Researcher: An aspartate at the end of an acidic helix marks this site on a cyanobacterial anti-sigma factor antagonist.

The target is MNLTMNFQVTVNIDNEIAAIYLSGELTSNTFSEFQEVIEQVSDVNIQKLYLHMEKLTYMSSAGLRVIIFAKQKMGSQVDIYIIGASEMITDTLKKTGFHHSVILQDSI

The starting nanobody is EVQLVESGGGLVQAGGSLRLSCAASGSIFSIITTGWYRQAPGKQRVVVASITPSGFTLYSNSVKGRFTISRDNAKNTVYLQMNSLKPEDTAVYYCWLRDSFDNRYWGQGTQVTVSS

Predicted complex (target, then binder):
């Protein structure tokens, strides 16, 4: 019997642009999957990273730490966009000040 | 020292299929990300696909839906199943991997030629 996992992460690469799509809940139980994909993307030369959060229903502090890790790993020359994050997630980013390190948008 | 040996390349007609294999041998630390790059004549080497230890896959847009990457961790081998091949897929295909110490290794490449 397989239990259905609530969190999913997928990735697409096109012309030095990486897009990571997150769905479900990003928590202390699921953050390692997101981190693994970030490391995978870091193996490719990119200029922009899009984190699609339109289907992300919750993000804990563990999830925030992976986004911070992504900025550190990718370096200053890679622009990181957070697309379609909920108001709750956006407020968390703003309250921590991390919104200065990424680009928040409703859509591409 | 780590050695990567590719196999499975060759000449195939458009619409056909090929399966590439790449076996890693030597003094190997744990393999983290592994996969395939390709280089067409006069072009830069670009990513085709990669796969992580947990099975997360990454595909370039040009091959998504046609190519499938898989790995056999027990054999330290990565595979690329290439279906619906197009002349645009003609290139030298390079196997690569990154280990747990952030070392990166490349194979010598295998030619894939897709004729119309």
């Amino acid at each position: 019997m397989n239990l259905t996992m609530n969190f999913q992460v997928t990735v697409n690469i096109d012309n030095e642009i990486a897009a990571i799509y997150l769905s479900g809940e990003l928590t202390s139980n699921t953050f390692s999957e997101f981190q693994e994909v970030i490391e995978q993307v870091s193996d490719v030369n990119i200029q922009k990273l899009y984190l699609h959060m339109e289907k992300l229903t919750y993000m804990s502090s563990a999830g925030l730490r992976v986004i911070i890790f992504a900025k550190q790993k990718m370096g200053s020359q890679v622009d990181i966009y957070i697309i379609g994050a909920s108001e709750m997630i956006t407020d968390t980013l703003k309250k921590t000040g991390f919104h200065h390190s990424v680009i928040l948008q409703d859509s591409i | 020292e780590v050695q990567l040996v590719e196999s499975g390349g060759g000449l195939v007609q458009a619409g056909g299929s090929l399966r590439l294999s790449c076996a890693a041998s030597g003094s190997i630390f744990s393999i983290i990300t592994t996969g395939w790059y390709r280089q067409a004549p006069g072009k830069q080497r670009v990513v085709v696909a990669s796969i992580t230890p947990s099975g997360f896959t990454l595909y370039s847009n040009s091959v998504k839906g046609r190519f499938t990457i898989s790995r056999d961790n027990a054999k330290n081998t990565v595979y690329l199943q290439m279906n619906s091949l197009k002349p645009e897929d003609t290139a030298v295909y390079y196997c690569w991997l990154r280990d747990s110490f952030d070392n990166r290794y490349w194979g010598q490449g295998t030619q894939v030629t897709v004729s119309s």

Numbering runs sequentially along each chain, not by an antibody scheme. How do they meet?

Modeller: The aspartate, target Asp43, touches the nanobody's CDR1, CDR3 and framework, while CDR2 lies across the helix and neighbouring strands. Every structure and outcome here is predicted, not measured. Each step mutates the parent, the best nanobody so far.

Researcher: What does Thr52Ile+Leu58Asp do in CDR2?

Modeller: Computed binding drops sharply, and no reliable pose remains. Thr52 loses the hydroxyl that bonds to target Glu36, and a charge replaces the leucine lying against target Val11, Ile13 and Val41. Either could be responsible.

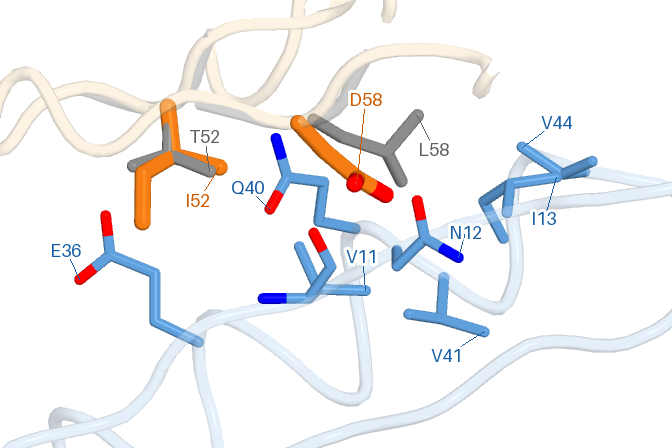
Thr52Ile+Leu58Asp, overlaid on the parent's pose near target Glu36, Val11 and Ile13, with old side chains gray, new ones orange and target residues blue. Only one of the repeated predictions is pictured each time, with dashes for its possible hydrogen bonds; the discussion ignores those that don't recur across predictions.

Researcher: And Pro53Arg+Trp96Asn?

Modeller: Computed binding goes down. Arg53 in CDR2 gains a salt bridge to target Glu36, but Asn96 in CDR3 gives up the tryptophan's packing on target Asp43. A new salt bridge doesn't guarantee a net gain.

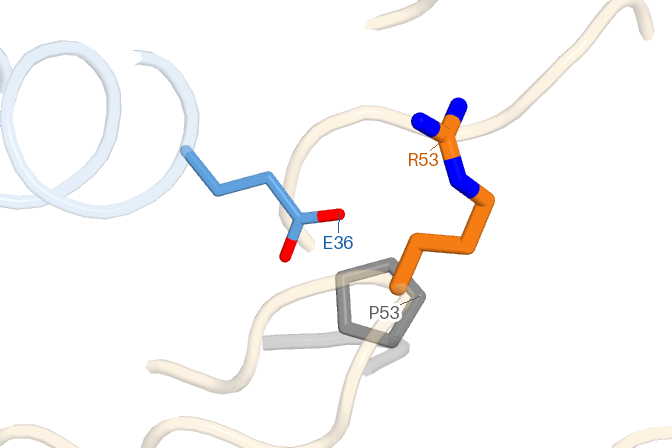
Pro53Arg beside target Glu36.

Researcher: What about Phe56Ile in CDR2?

Modeller: It raises computed binding and enters the parent. Isoleucine keeps the packing on target Glu33 and Val37 while letting go of Val9 and Glu36. The smaller side chain may let the nanobody settle better, since its Ile32 and Arg98 gain contacts with target Glu39.

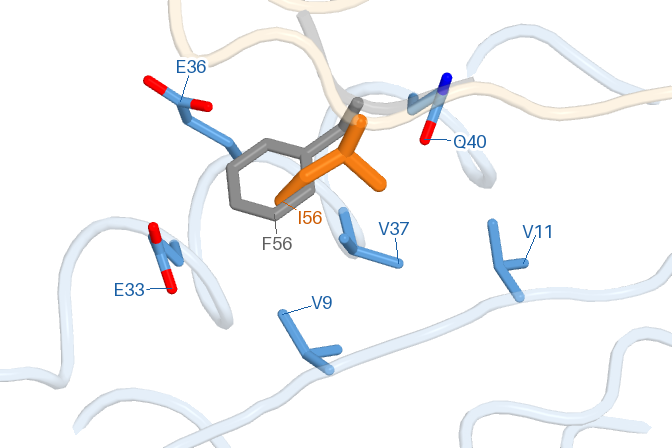
Phe56Ile near target Val9, Glu33 and Val37.

Researcher: Thr33Ser+Thr57Pro?

Modeller: Computed binding goes up, so both carry forward. Position 33 in CDR1 loses its hydrogen bond to target Asp43, position 57 still only grazes the target, and the nanobody's Pro53 now rests against target Glu36. Proline might stiffen CDR2, but the contacts don't settle the cause.

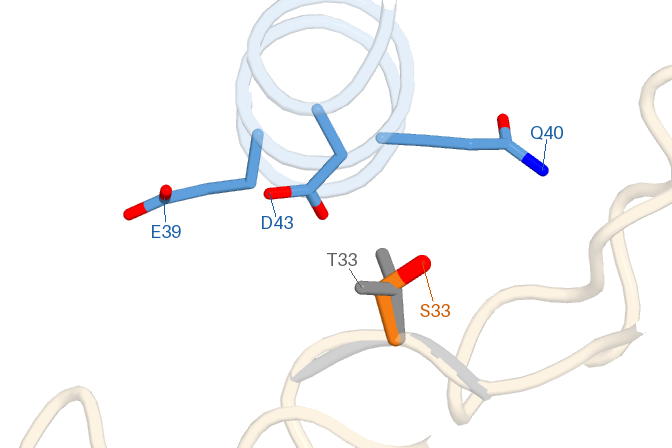
Thr33Ser near target Gln40 and Asp43.

Researcher: How does Arg98Thr fare in CDR3?

Modeller: There is a large fall in computed binding. Arginine bridges target Glu39 and Asp43 and hydrogen-bonds to the Glu39 backbone. Threonine, short and neutral, hardly reaches Asp43.

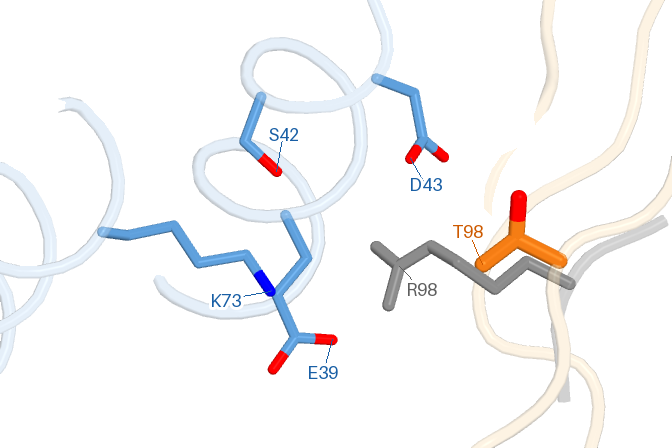
Arg98Thr near target Glu39, Asp43 and Lys73.

Researcher: And Leu58Ser?

Modeller: Computed binding goes down steeply. Serine still touches target Val11 and Ile13 and adds a hydrogen bond to the Ile13 backbone, but loses Gln40, and several hydrogen bonds vanish elsewhere. This nonpolar patch probably needs leucine's bulk.

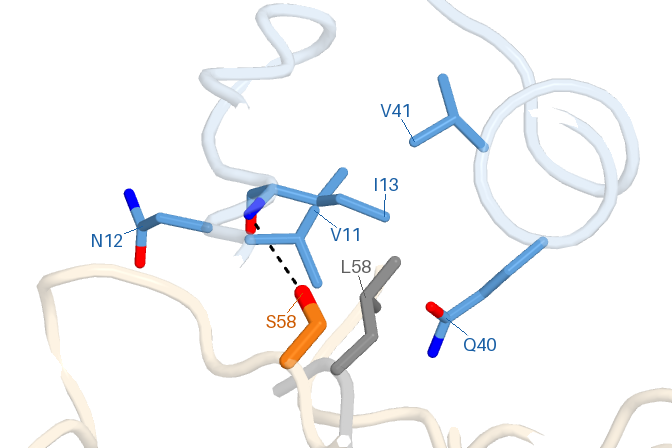
Leu58Ser beside target Val11, Ile13 and Gln40.

Researcher: What follows from Arg104Lys in CDR3?

Modeller: Computed binding holds level, and the parent stays. The salt bridge to target Asp43 disappears with nothing replacing it, suggesting that this bridge contributes little.

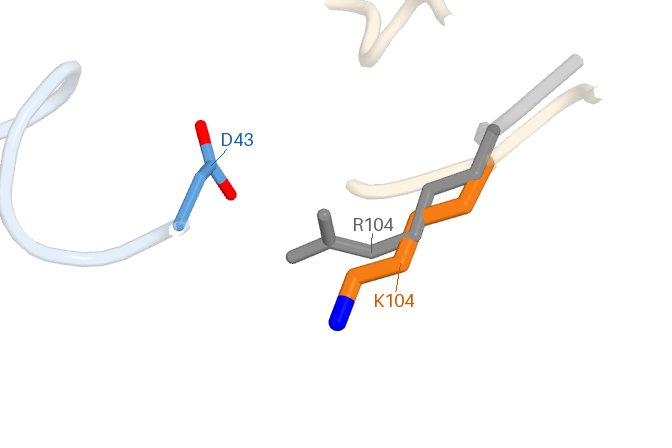
Arg104Lys near target Asp43.

Researcher: Ser50Asp, in CDR2?

Modeller: That lowers computed binding. Aspartate keeps both hydrogen bonds to target Gln40 and adds packing, so the contacts don't explain it. Burying a negative charge against an acidic helix may be the cost.

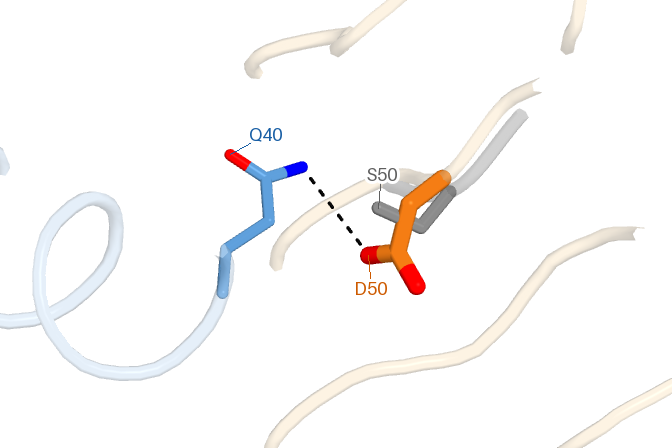
Ser50Asp beside target Gln40.

Researcher: What about Leu58Asp+Trp96Phe?

Modeller: Computed binding plunges, leaving no trustworthy pose. Phenylalanine keeps an aromatic ring where tryptophan meets target Asp43, whereas aspartate brings charge to target Val11 and Ile13. Given the serine result, I suspect position 58, though this step can't separate them.

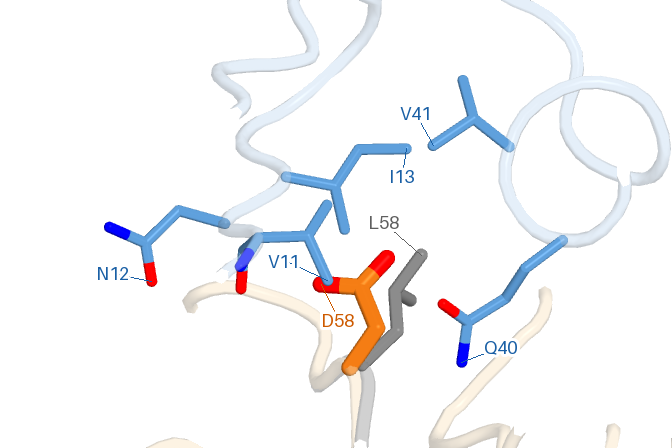
Leu58Asp overlaid on the parent's pose near target Val11 and Ile13.

Researcher: And Pro53Met+Ile56Leu?

Modeller: Down goes computed binding, by a wide margin. Methionine only brushes target Glu36, where proline packs, and leucine loses isoleucine's contacts with target Glu33 and Val37. Shape seems to matter as well as hydrophobicity.

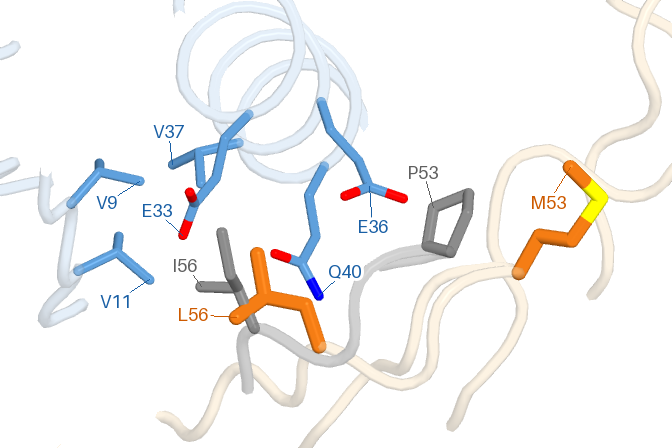
Pro53Met+Ile56Leu near target Glu33, Glu36 and Val37.

Researcher: What does Ser33Lys+Tyr59Ile give?

Modeller: Much lower computed binding. Lys33 gains a salt bridge to target Asp43, and Ile59 in CDR2 pairs its backbone with target Ile13. But the nanobody's Ile32, Tyr37 and Trp96 lose contacts with the helix, perhaps because lysine crowds them.

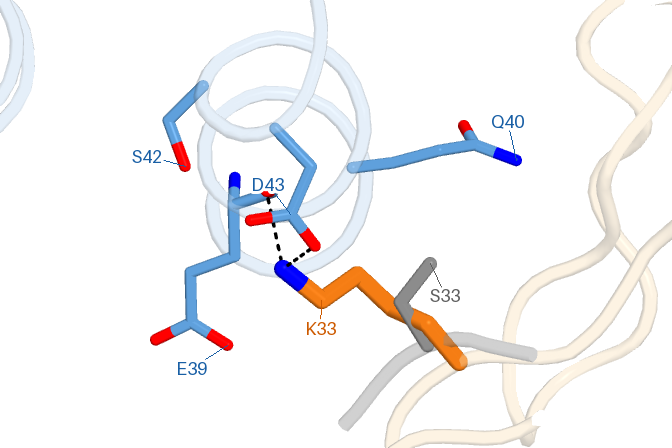
Ser33Lys among target Glu39, Gln40 and Asp43.

Researcher: Ile56Glu?

Modeller: Computed binding falls heavily, with no dependable pose. A carboxylate replaces the nonpolar contact with target Val37 and would sit beside target Glu33, where repulsion is likely.

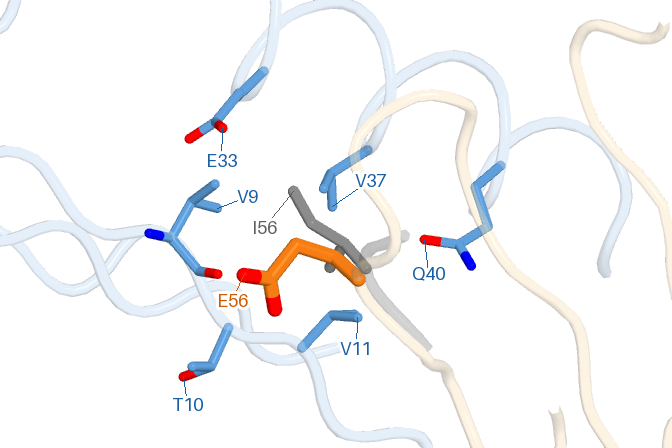
Ile56Glu overlaid on the parent's pose near target Glu33 and Val37.

Researcher: How about Thr52Lys+Ser54Leu in CDR2?

Modeller: The pair sends computed binding far down, and the pose becomes uncertain. Both original hydroxyls hydrogen-bond to target Glu36. Lysine's charge suits the helix in principle, but these larger side chains probably can't reproduce that close fit.

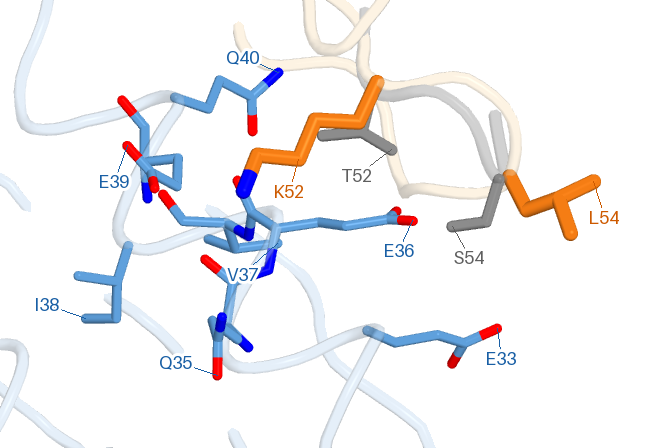
Thr52Lys+Ser54Leu overlaid on the parent's pose near target Glu36 and Val37.

Researcher: And Ser50Gly+Trp96Phe?

Modeller: Computed binding rises, and both join the parent. Phe96 packs on target Asp43 as tryptophan does. Glycine gives up serine's hydrogen bonds to target Gln40, which now bonds to the nanobody's Ser33 and the backbone of its Thr34. The extra room may let Gln40 shift toward CDR1, but neither mutation can take sole credit.

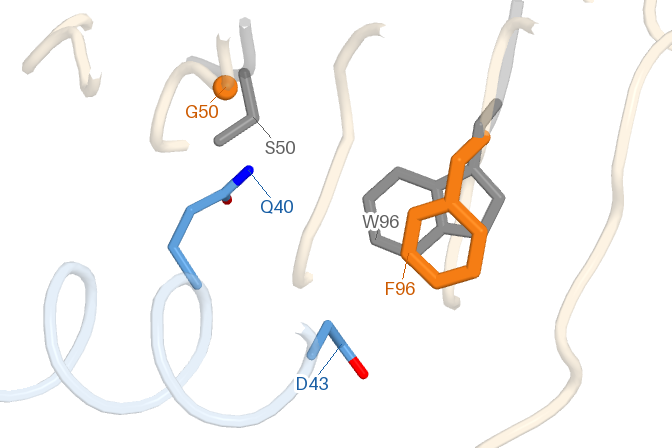
Ser50Gly+Trp96Phe near target Gln40 and Asp43.

Researcher: What does Ile56Arg do?

Modeller: Computed binding declines. Arginine reaches target Val9, packing there and bonding to its backbone, but abandons Glu33 and Val37. Compact packing on the helix seems worth more.

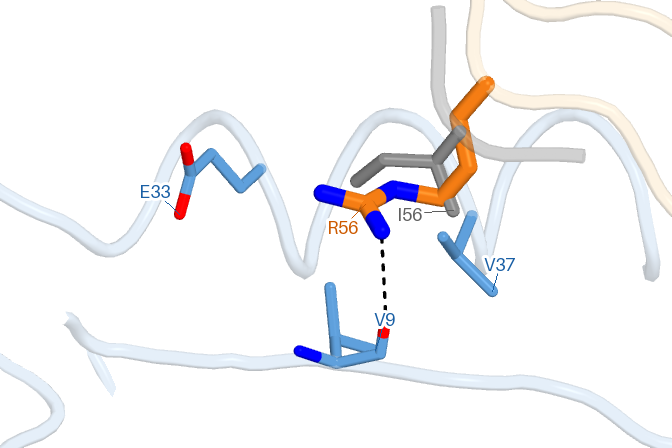
Ile56Arg near target Val9, Glu33 and Val37.

Researcher: Ser30Arg, in CDR1?

Modeller: Computed binding is essentially unchanged, so the parent stays. Neither residue makes lasting contact with the target, and the added charge apparently finds no partner.

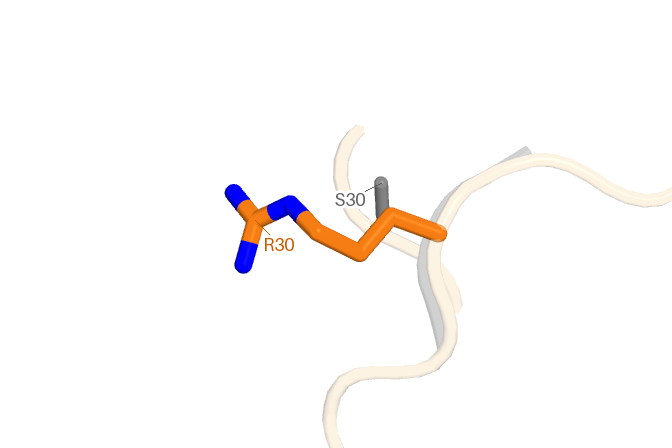
Ser30Arg, with no target residue close enough to draw.

Researcher: What about Ser33Tyr+Ile51Lys?

Modeller: Computed binding drops a long way. Tyrosine packs on target Gln40 and Asp43 but loses the hydrogen bonds serine now makes to both. Lys51 in CDR2 takes up a backbone bond to Gln40, while the nanobody's Thr34 loses its own. Lysine may also disturb the fold, as position 51 usually faces inward.

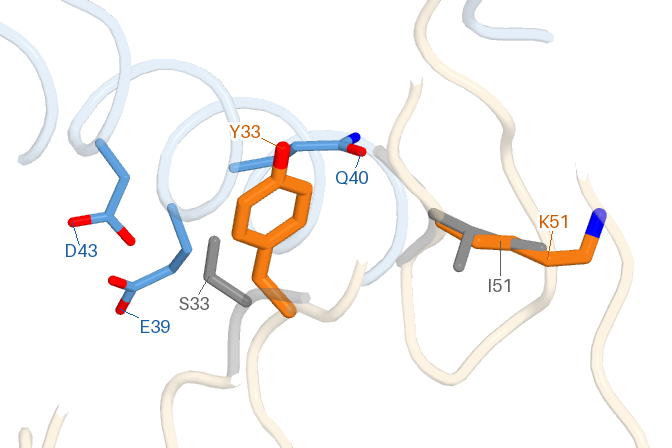
Ser33Tyr+Ile51Lys near target Glu39, Gln40 and Asp43.

Researcher: And Arg98Gln?

Modeller: The loss in computed binding is large. Glutamine is polar and fairly long, yet keeps neither the salt bridges to target Glu39 and Asp43 nor the hydrogen bond to Ser42. As with threonine, arginine's charge and reach appear to be missed, despite the like charge of target Lys73 nearby.

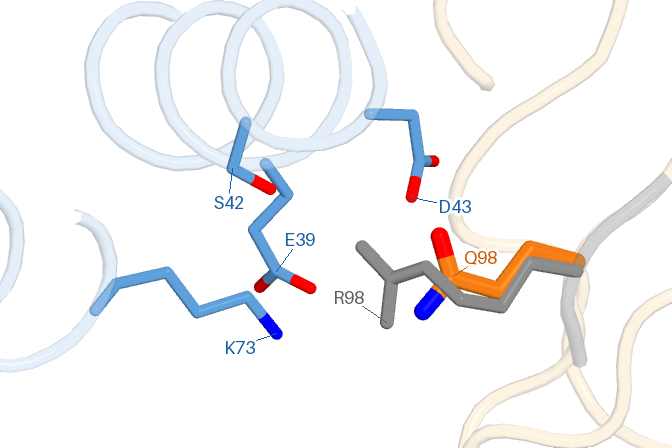
Arg98Gln near target Glu39, Ser42, Asp43 and Lys73.

Researcher: Which design is best overall?

Modeller: The one carrying Thr33Ser+Ser50Gly+Phe56Ile+Thr57Pro+Trp96Phe, with a confidently predicted interface and computed binding far above the start.

Its sequence is EVQLVESGGGLVQAGGSLRLSCAASGSIFSIISTGWYRQAPGKQRVVVAGITPSGIPLYSNSVKGRFTISRDNAKNTVYLQMNSLKPEDTAVYYCFLRDSFDNRYWGQGTQVTVSS

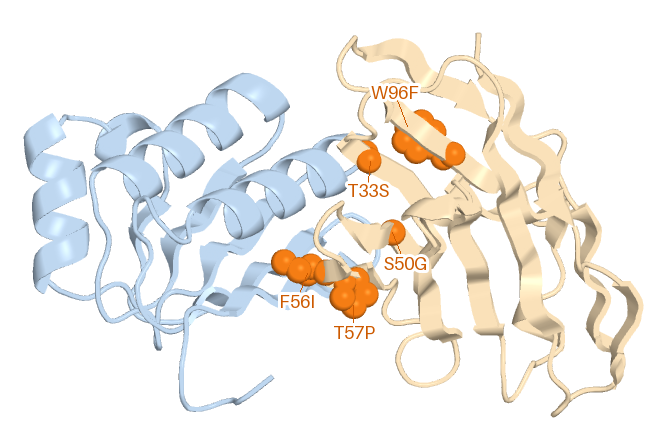
The final complex, with the target pale blue, the nanobody pale orange and side chains that differ from the start as orange spheres.

Researcher: So what does this target want from a binder?

Modeller: The predictions most clearly favor three nanobody side chains: arginine at 98 to span target Glu39 and Asp43, leucine at 58 to cover target Val11 and Ile13, and isoleucine at 56 against target Glu33 and Val37.

On evidence mostly from paired mutations, they also favor small hydroxyl residues at 52 and 54 for target Glu36, with proline between them, small residues at 33 and 50 around target Gln40, and an aromatic ring at 96 against target Asp43.

They disfavor acidic side chains at 50, 56 and 58, and probably bulky ones at 33. Positive charge alone is not enough for this acidic helix: it appears to pay where it reaches the carboxylates without displacing neighbouring contacts.